Scientist: The target is a putative amidophosphoribosyl-transferase from Robiginitalea, possibly a single domain of it: MPLTEYDFQSENPVDRLFFGQRAVEKTSAFLFYSPGGLVQKLIHQLKYQGREQLGDLFGDWYGMQLRAEPALQNLDFVMPVPLHPRKRRQRGYNQCSRFARRIAAHLGARYSEGHLVRTAHSRTQTARNRWNRWEGIRGAFSLRNPEELEGRRILLVDDVITTGSTLEACAEAFAPLSRTTLLLAALATVP

The starting design is an 86-residue minibinder: MSVEEVVKKVAEAGKEIYSKKGPEGLYEIMKKIQELLMKHLGLSDSKSEALQVAIILILVYVHDSLNGEPDEEYLEEVVKELKKLL

Predicted complex (target, then binder):
């Protein structure tokens, strides 16, 4: 299983998944994900077997590499991709949280779970009315307190980039913010 | 020295560095793991995939040992990967 050796300067295959997202400045990933490979096994342990400490290890390792990246020197926030509420209740944690926290610490950026959220569906009339206001144009992801994000540089972090559709949906939530810059990273991507 | 004995020795060296330096020692640990594996097993290709997998698995094992619950299956997999190079 090879390391990608991608950086935040040179074009890489992950960048091509996001060319249509104007807020996305640059993307990268740490490891290659292969079916049946080491990285798949480790990510499975992180997601489904409670091995949250793997997030700390890979977050420290990738964070040490990312500290040298010029594009990342002035980040305001690092945010994990939010886990679907049903999966959050089942699993008890977001598998991206420790990974993102460690990266934030290495980059001197603020860690945030409270700004980018997964839009939840509710059958109560009160919650439904609030959810509809939040859902607006964005669909599956929404921003809370978006005024705090205007003009900011933000790193969004996921565990695996395959098609990029999850991170693309996250990026769409930022579209109303005219001066916000997104950078994207993942623990792994497909070769 | 057997592959198994080399791997255990390398893991102990990594634990020693990690216990003293924590995360700031990660590059030193990876470099030490690579150097000791190549030296004791007579390897010349630092870029081989099997060597890179072995370094990562030993690093995971070292981290787990110092954070509570090491999985010996990681070291077993390291041995399998390194034997591909011998």
């Amino acid at each position: 299983m090879p390391l990608t050796e991608y950086d935040f300067q040179s074009e890489n295959p992950v960048d091509r998944l996001f060319f249509g997202q104007r807020a996305v400045e640059k993307t990268s990933a740490f490891l290659f994900y292969s079916p049946g490979g080491l990285v798949q096994k480790l990510i499975h342990q992180l997601k489904y077997q409670g091995r949250e400490q793997l997030g700390d290890l890979f977050g420290d390792w990738y964070g040490m590499q990312l500290r040298a990246e010029p594009a990342l020197q002035n980040l305001d926030f690092v945010m994990p991709v939010p886990l679907h509420p049903r999966k959050r209740r089942q699993r008890g944690y977001n598998q991206c949280s420790r990974f993102a926290r460690r990266i934030a610490a290495h980059l001197g950026a603020r860690y945030s779970e409270g700004h980018l959220v997964r839009t939840a569906h509710s059958r109560t009339q009160t919650a439904r009315n609030r959810w509809n206001r939040w859902e607006g144009i964005r669909g599956a992801f929404s921003l809370r307190n978006p005024e705090e994000l205007e003009g900011r540089r933000i790193l969004l972090v996921d565990d695996v980039i395959t098609t990029g559709s999850t991170l693309e949906a996250c990026a769409e939530a930022f579209a109303p913010l005219s001066r916000t810059t997104l950078l994207l990273a993942a623990l792994a991507t497909v070769p | 020295m057997s592959v198994e004995e080399v791997v255990k020795k390398v893991a102990e060296a990594g634990k020693e560095i990690y216990s003293k330096k924590g995360p700031e020692g990660l590059y030193e640990i990876m470099k030490k793991i690579q150097e000791l594996l190549m030296k004791h097993l007579g390897l010349s290709d630092s870029k081989s995939e099997a060597l890179q997998v072995a370094i990562i698995l030993i690093l995971v094992y070292v981290h787990d040992s110092l954070n509570g619950e090491p999985d010996e299956e990681y070291l077993e997999e390291v041995v399998k990967e390194l034997k591909k190079l011998l």

Where do they meet?

Colleague: On a mostly helical target surface, with hydrophobic L38, L42, L57, W61 and M64 alongside polar R51, Q53 and D60. The binder faces it with helices 2, 3 and 4. Every structure and outcome here comes from computation, with no assay behind it.

Scientist: I'm thinking about Y27P with L59M for the binder. Worth it?

Colleague: Probably, yes. A gain in binding is predicted, and both edits carry forward. In helix 2, Y27 lies against target M64 and hydrogen-bonds to the backbone of Q65, while proline meets target W61 instead. In helix 3, methionine keeps the leucine's contacts with target L57 and W61. The whole binder shifts, and neither edit can take the credit alone.

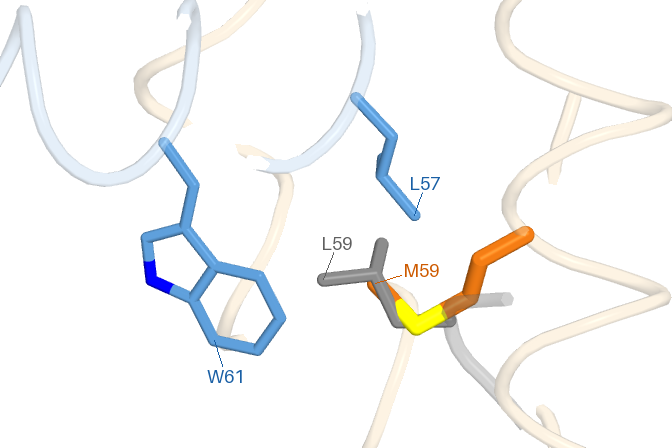
Binder edit L59M, with the old side chain gray, the new one orange, and target L57 and W61 blue. Each close-up shows one of several predicted models, with close polar atoms joined by dashes; the description keeps to bonds found in a majority of the models.

Scientist: Would L26K be a step backward?

Colleague: Yes, predicted binding is far worse than for the best design so far, so leucine stays. This helix 2 residue rests on target L57 and W61, and with lysine the binder cannot be placed reliably. Burying a charge there is probably costly.

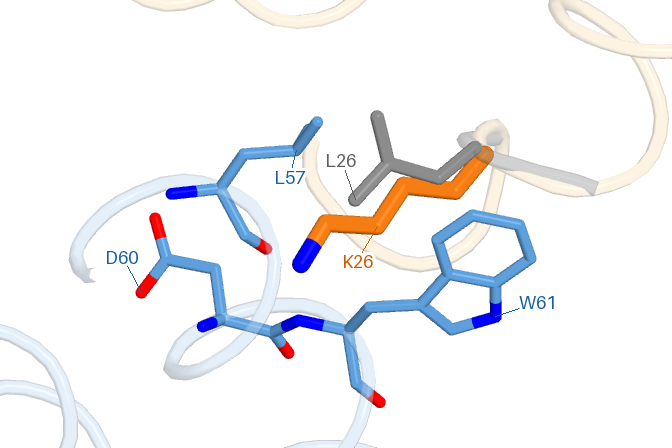
L26K laid onto the earlier design's pose, with target L57, D60 and W61.

Scientist: Explain what P27F, V60Y and Y74E together do to binding.

Colleague: They are predicted to impair it severely, and are dropped. F27 still meets target W61. In helix 3, V60 touches target Q53, L54 and L57, but tyrosine loses the last. In helix 4, Y74 lies against target R51 and hydrogen-bonds to Q53, whereas glutamate only grazes R51. The lost packing may be responsible, but no single edit can be blamed.

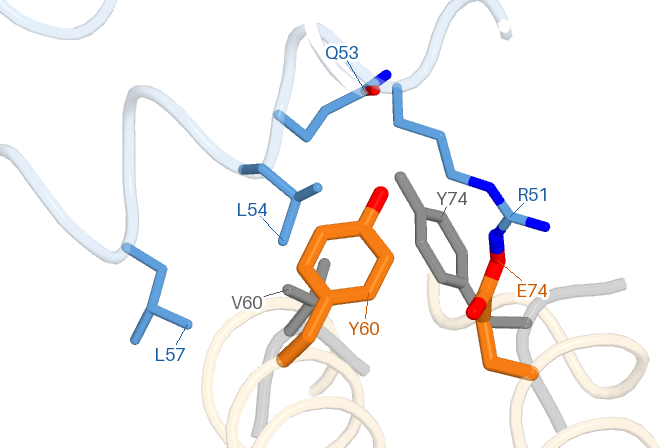
V60Y and Y74E with target R51, Q53, L54 and L57.

Scientist: Is L57K, in the binder's helix 3, worth making?

Colleague: Probably, yes. Binding is predicted to improve, making this the best design so far. Both side chains merely brush target Q45, and binder Y74 loses its packing against target Q53, so the contacts don't explain the gain.

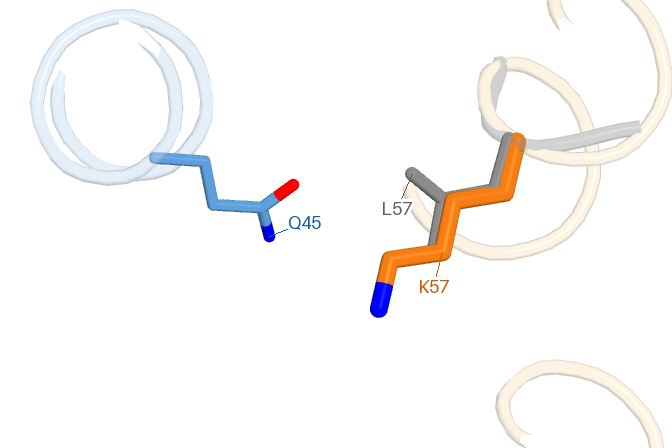
Binder edit L57K beside target Q45.

Scientist: Would M30H with K57L set the binder back?

Colleague: No, the prediction is more like standing still, so M30 and K57 stay. In helix 2, histidine touches target M1 and W61 just as methionine does, and binder position 57 remains marginal. Binder Y74 regains its packing against target Q53, while binder E77 loses its salt bridge to target R51.

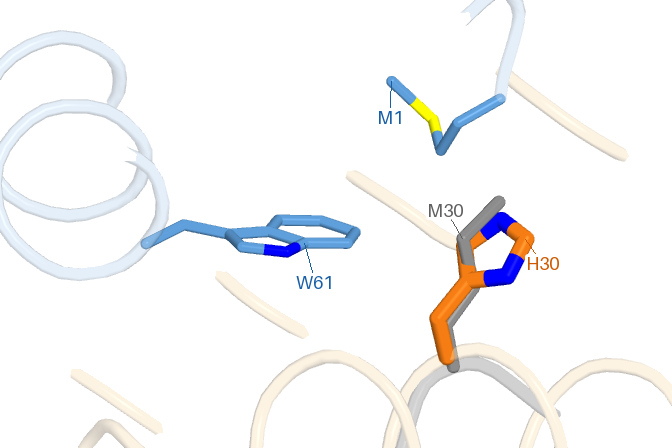
M30H with target M1 and W61.

Scientist: What does E77W do to binding?

Colleague: It impairs predicted binding and is not kept. The helix 4 glutamate pairs with target R51, while tryptophan finds no stable partner. Binder E49 also loses contacts with target G37 and L38. An acid probably suits the nearby arginine better than a bulky neutral ring does.

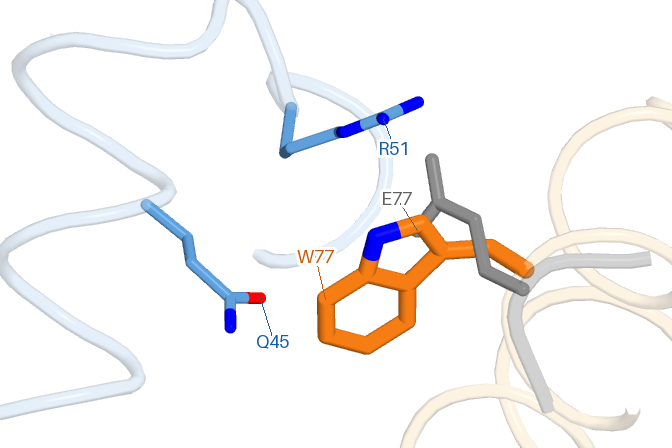
E77W with target Q45 and R51.

Scientist: How about E49P, M59R and D64P together? Worth it?

Colleague: Probably not; binding is predicted to fall sharply, so none is kept. All sit in helix 3. Beforehand, E49 engages target G37, L38 and K41, M59 covers target L57 and W61, and D64 touches target Q53. Afterward, no dependable binding arrangement emerges. Prolines may disrupt the helix and arginine may bury a charge, but these effects can't be separated.

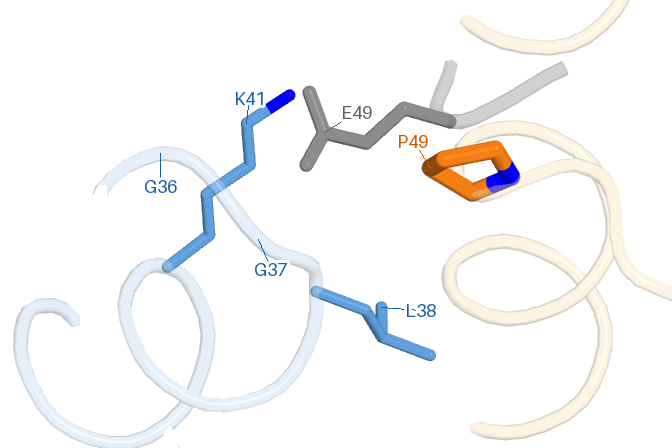
E49P with target G36, G37, L38 and K41.

Scientist: Would M30Y, K57L and E77D be a step backward?

Colleague: No, a predicted step forward, and all three enter the best design so far. Tyrosine keeps the contacts with target M1 and W61 and adds a hydrogen bond to M1's backbone. Aspartate preserves the salt bridge to target R51, and binder L57 only skims target Q45 and R51. Binder Y74 again leans on target Q53. The new hydrogen bond may help, though this design doesn't isolate it.

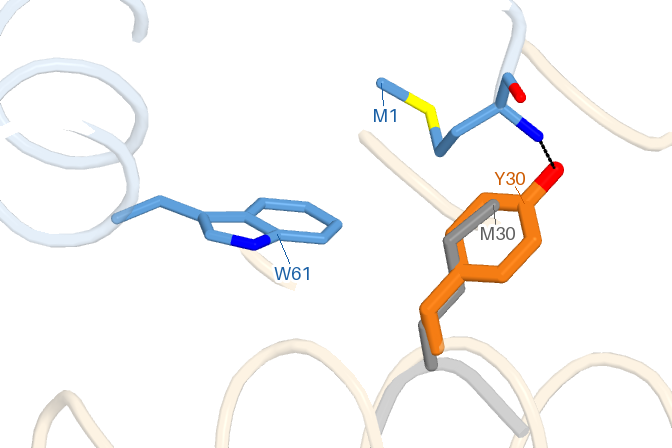
M30Y with target M1 and W61.

Scientist: Explain the effect of D64S.

Colleague: It leaves predicted binding about unchanged, so aspartate stays. D64 touches target Q53 but sits near the like charge of target D56. Serine removes that repulsion and most of the contact, while binder E69 gains a salt bridge to target R98 and itself nears D56. These changes may cancel.

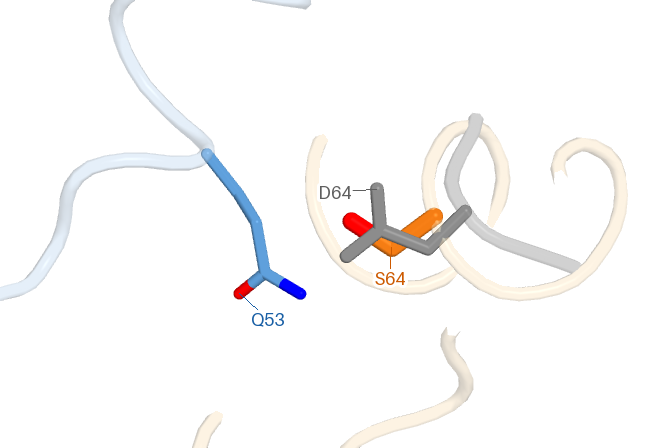
D64S beside target Q53.

Scientist: I'm considering L26H. Worth it?

Colleague: Probably not; weaker binding is predicted, and leucine stays. Both touch target L57, D60 and W61, so the contacts alone don't explain it. A polar ring may suit this largely hydrophobic patch less well.

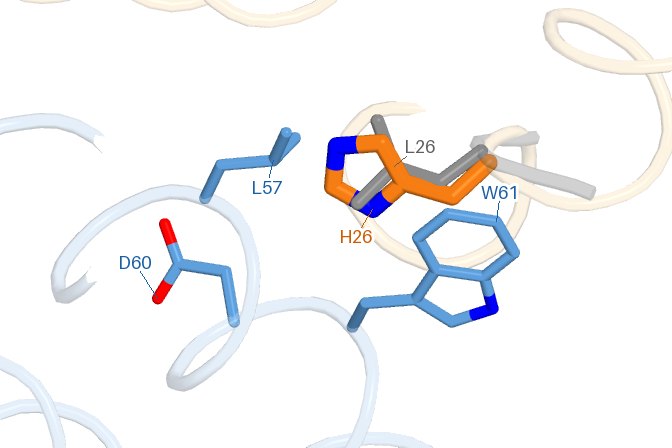
L26H with target L57, D60 and W61.

Scientist: Would I56L cost the binder anything?

Colleague: Yes, predicted binding worsens greatly, so isoleucine stays. From helix 3 it nestles against target M1, L42 and F58. Leucine keeps those and adds target L38, but binder V53 and V60 lose their packing against target K41 and Q53, respectively. The different branching may unsettle how the helix sits.

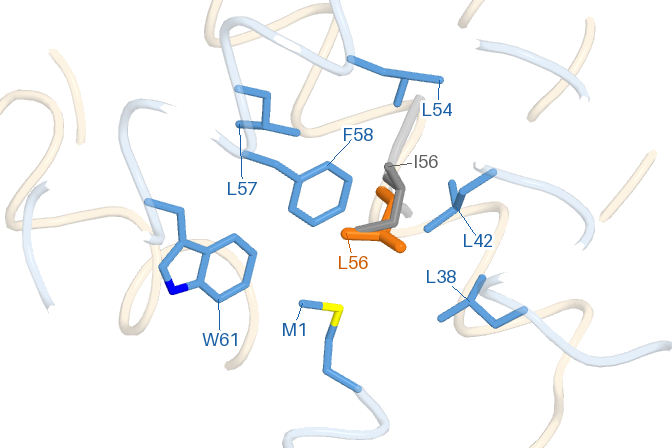
I56L among target M1, L38, L42, L54, L57, F58 and W61.

Scientist: What does M59I do to binding?

Colleague: It is predicted to impair it greatly, and is dropped. Isoleucine still reaches target L57 and W61, but binder L26 leaves target D60, and binder E49 and V53 lose packing against target K41. Flexible methionine probably fits where a side chain branched near the backbone cannot settle as well.

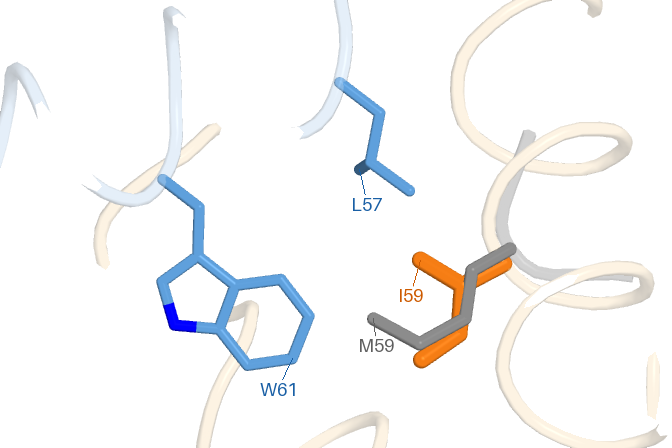
M59I with target L57 and W61.

Scientist: Is K80E worth making?

Colleague: Not for binding; little change is expected, and lysine stays. Neither side chain at this helix 4 position holds a lasting contact with the target, which probably explains why reversing the charge is tolerated.

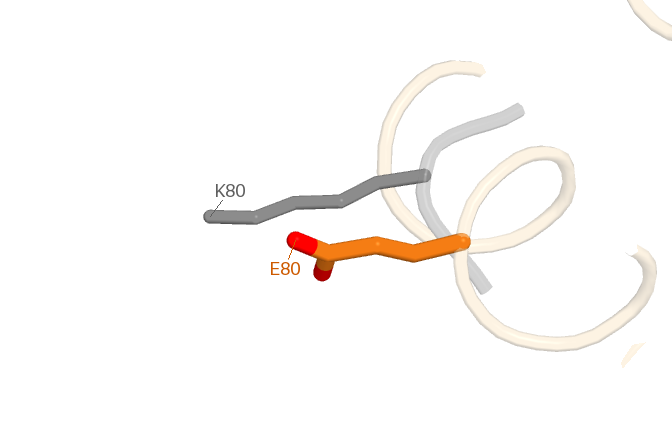
K80E, with no target residue close enough to be drawn.

Scientist: Would L26S be a step backward?

Colleague: Yes, modelled binding worsens, so leucine remains. Of target L57, D60 and W61, serine reaches only the tryptophan, and binder P23 loses target H106. Serine is probably too small and polar to cover the patch.

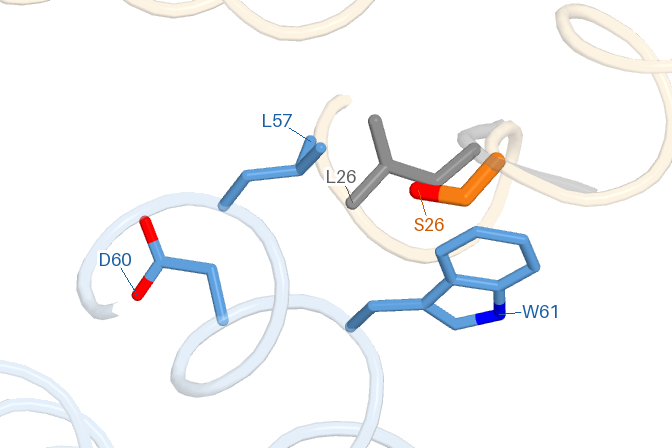
L26S with target L57, D60 and W61.

Scientist: Explain what L26M does.

Colleague: It leaves predicted binding much the same and is not adopted. Methionine loses target D60 but keeps target L57 and W61. Taken with lysine, histidine and serine, this suggests that the position needs a sizeable hydrophobic side chain.

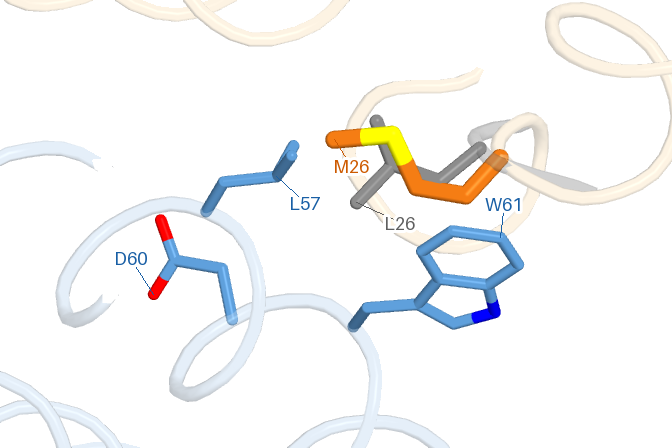
L26M with target L57, D60 and W61.

Scientist: I'm thinking about E49D with D64T. Worth it?

Colleague: Not for binding; no real change is expected, and neither is kept. The shorter aspartate still touches target G37, but loses the hydrogen bond to its backbone and the salt bridge to target K41. Threonine keeps target Q53 without placing a charge near target D56. Either these interactions matter little or the edits offset each other.

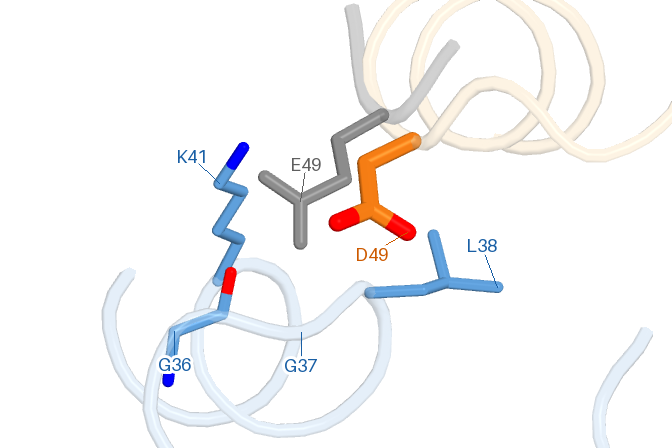
E49D with target G36, G37, L38 and K41.

Scientist: Which design is best overall?

Colleague: The one carrying Y27P, M30Y, L59M and E77D, predicted to bind far better than the start: MSVEEVVKKVAEAGKEIYSKKGPEGLPEIYKKIQELLMKHLGLSDSKSEALQVAIILIMVYVHDSLNGEPDEEYLEDVVKELKKLL

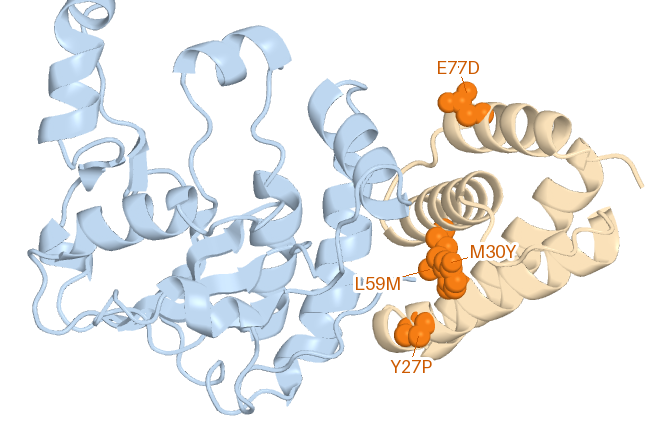
The final complex, with the target pale blue, the binder pale orange and the side chains that differ from the start as orange spheres.

Scientist: What does this target want from a binder?

Colleague: The predictions favor a closely fitted hydrophobic center. That means leucine or methionine at binder position 26 and methionine at 59 over target L57 and W61, plus isoleucine at 56 against target M1, L42 and F58. Binder P27 and Y30 against target W61, and binder V60 and Y74 around target Q53, belong to the favored interface too, though their evidence comes from combined edits. At the edge, an acid at binder position 77 is favored opposite target R51.

The predictions tolerate serine at binder position 64, glutamate at 80, and E49D paired with D64T. They disfavor polar or charged residues at 26, tryptophan at 77, and the helix 3 prolines combined with arginine at 59. Even the mild-looking I56L and M59I are best avoided, since shape appears to matter there as well as hydrophobicity.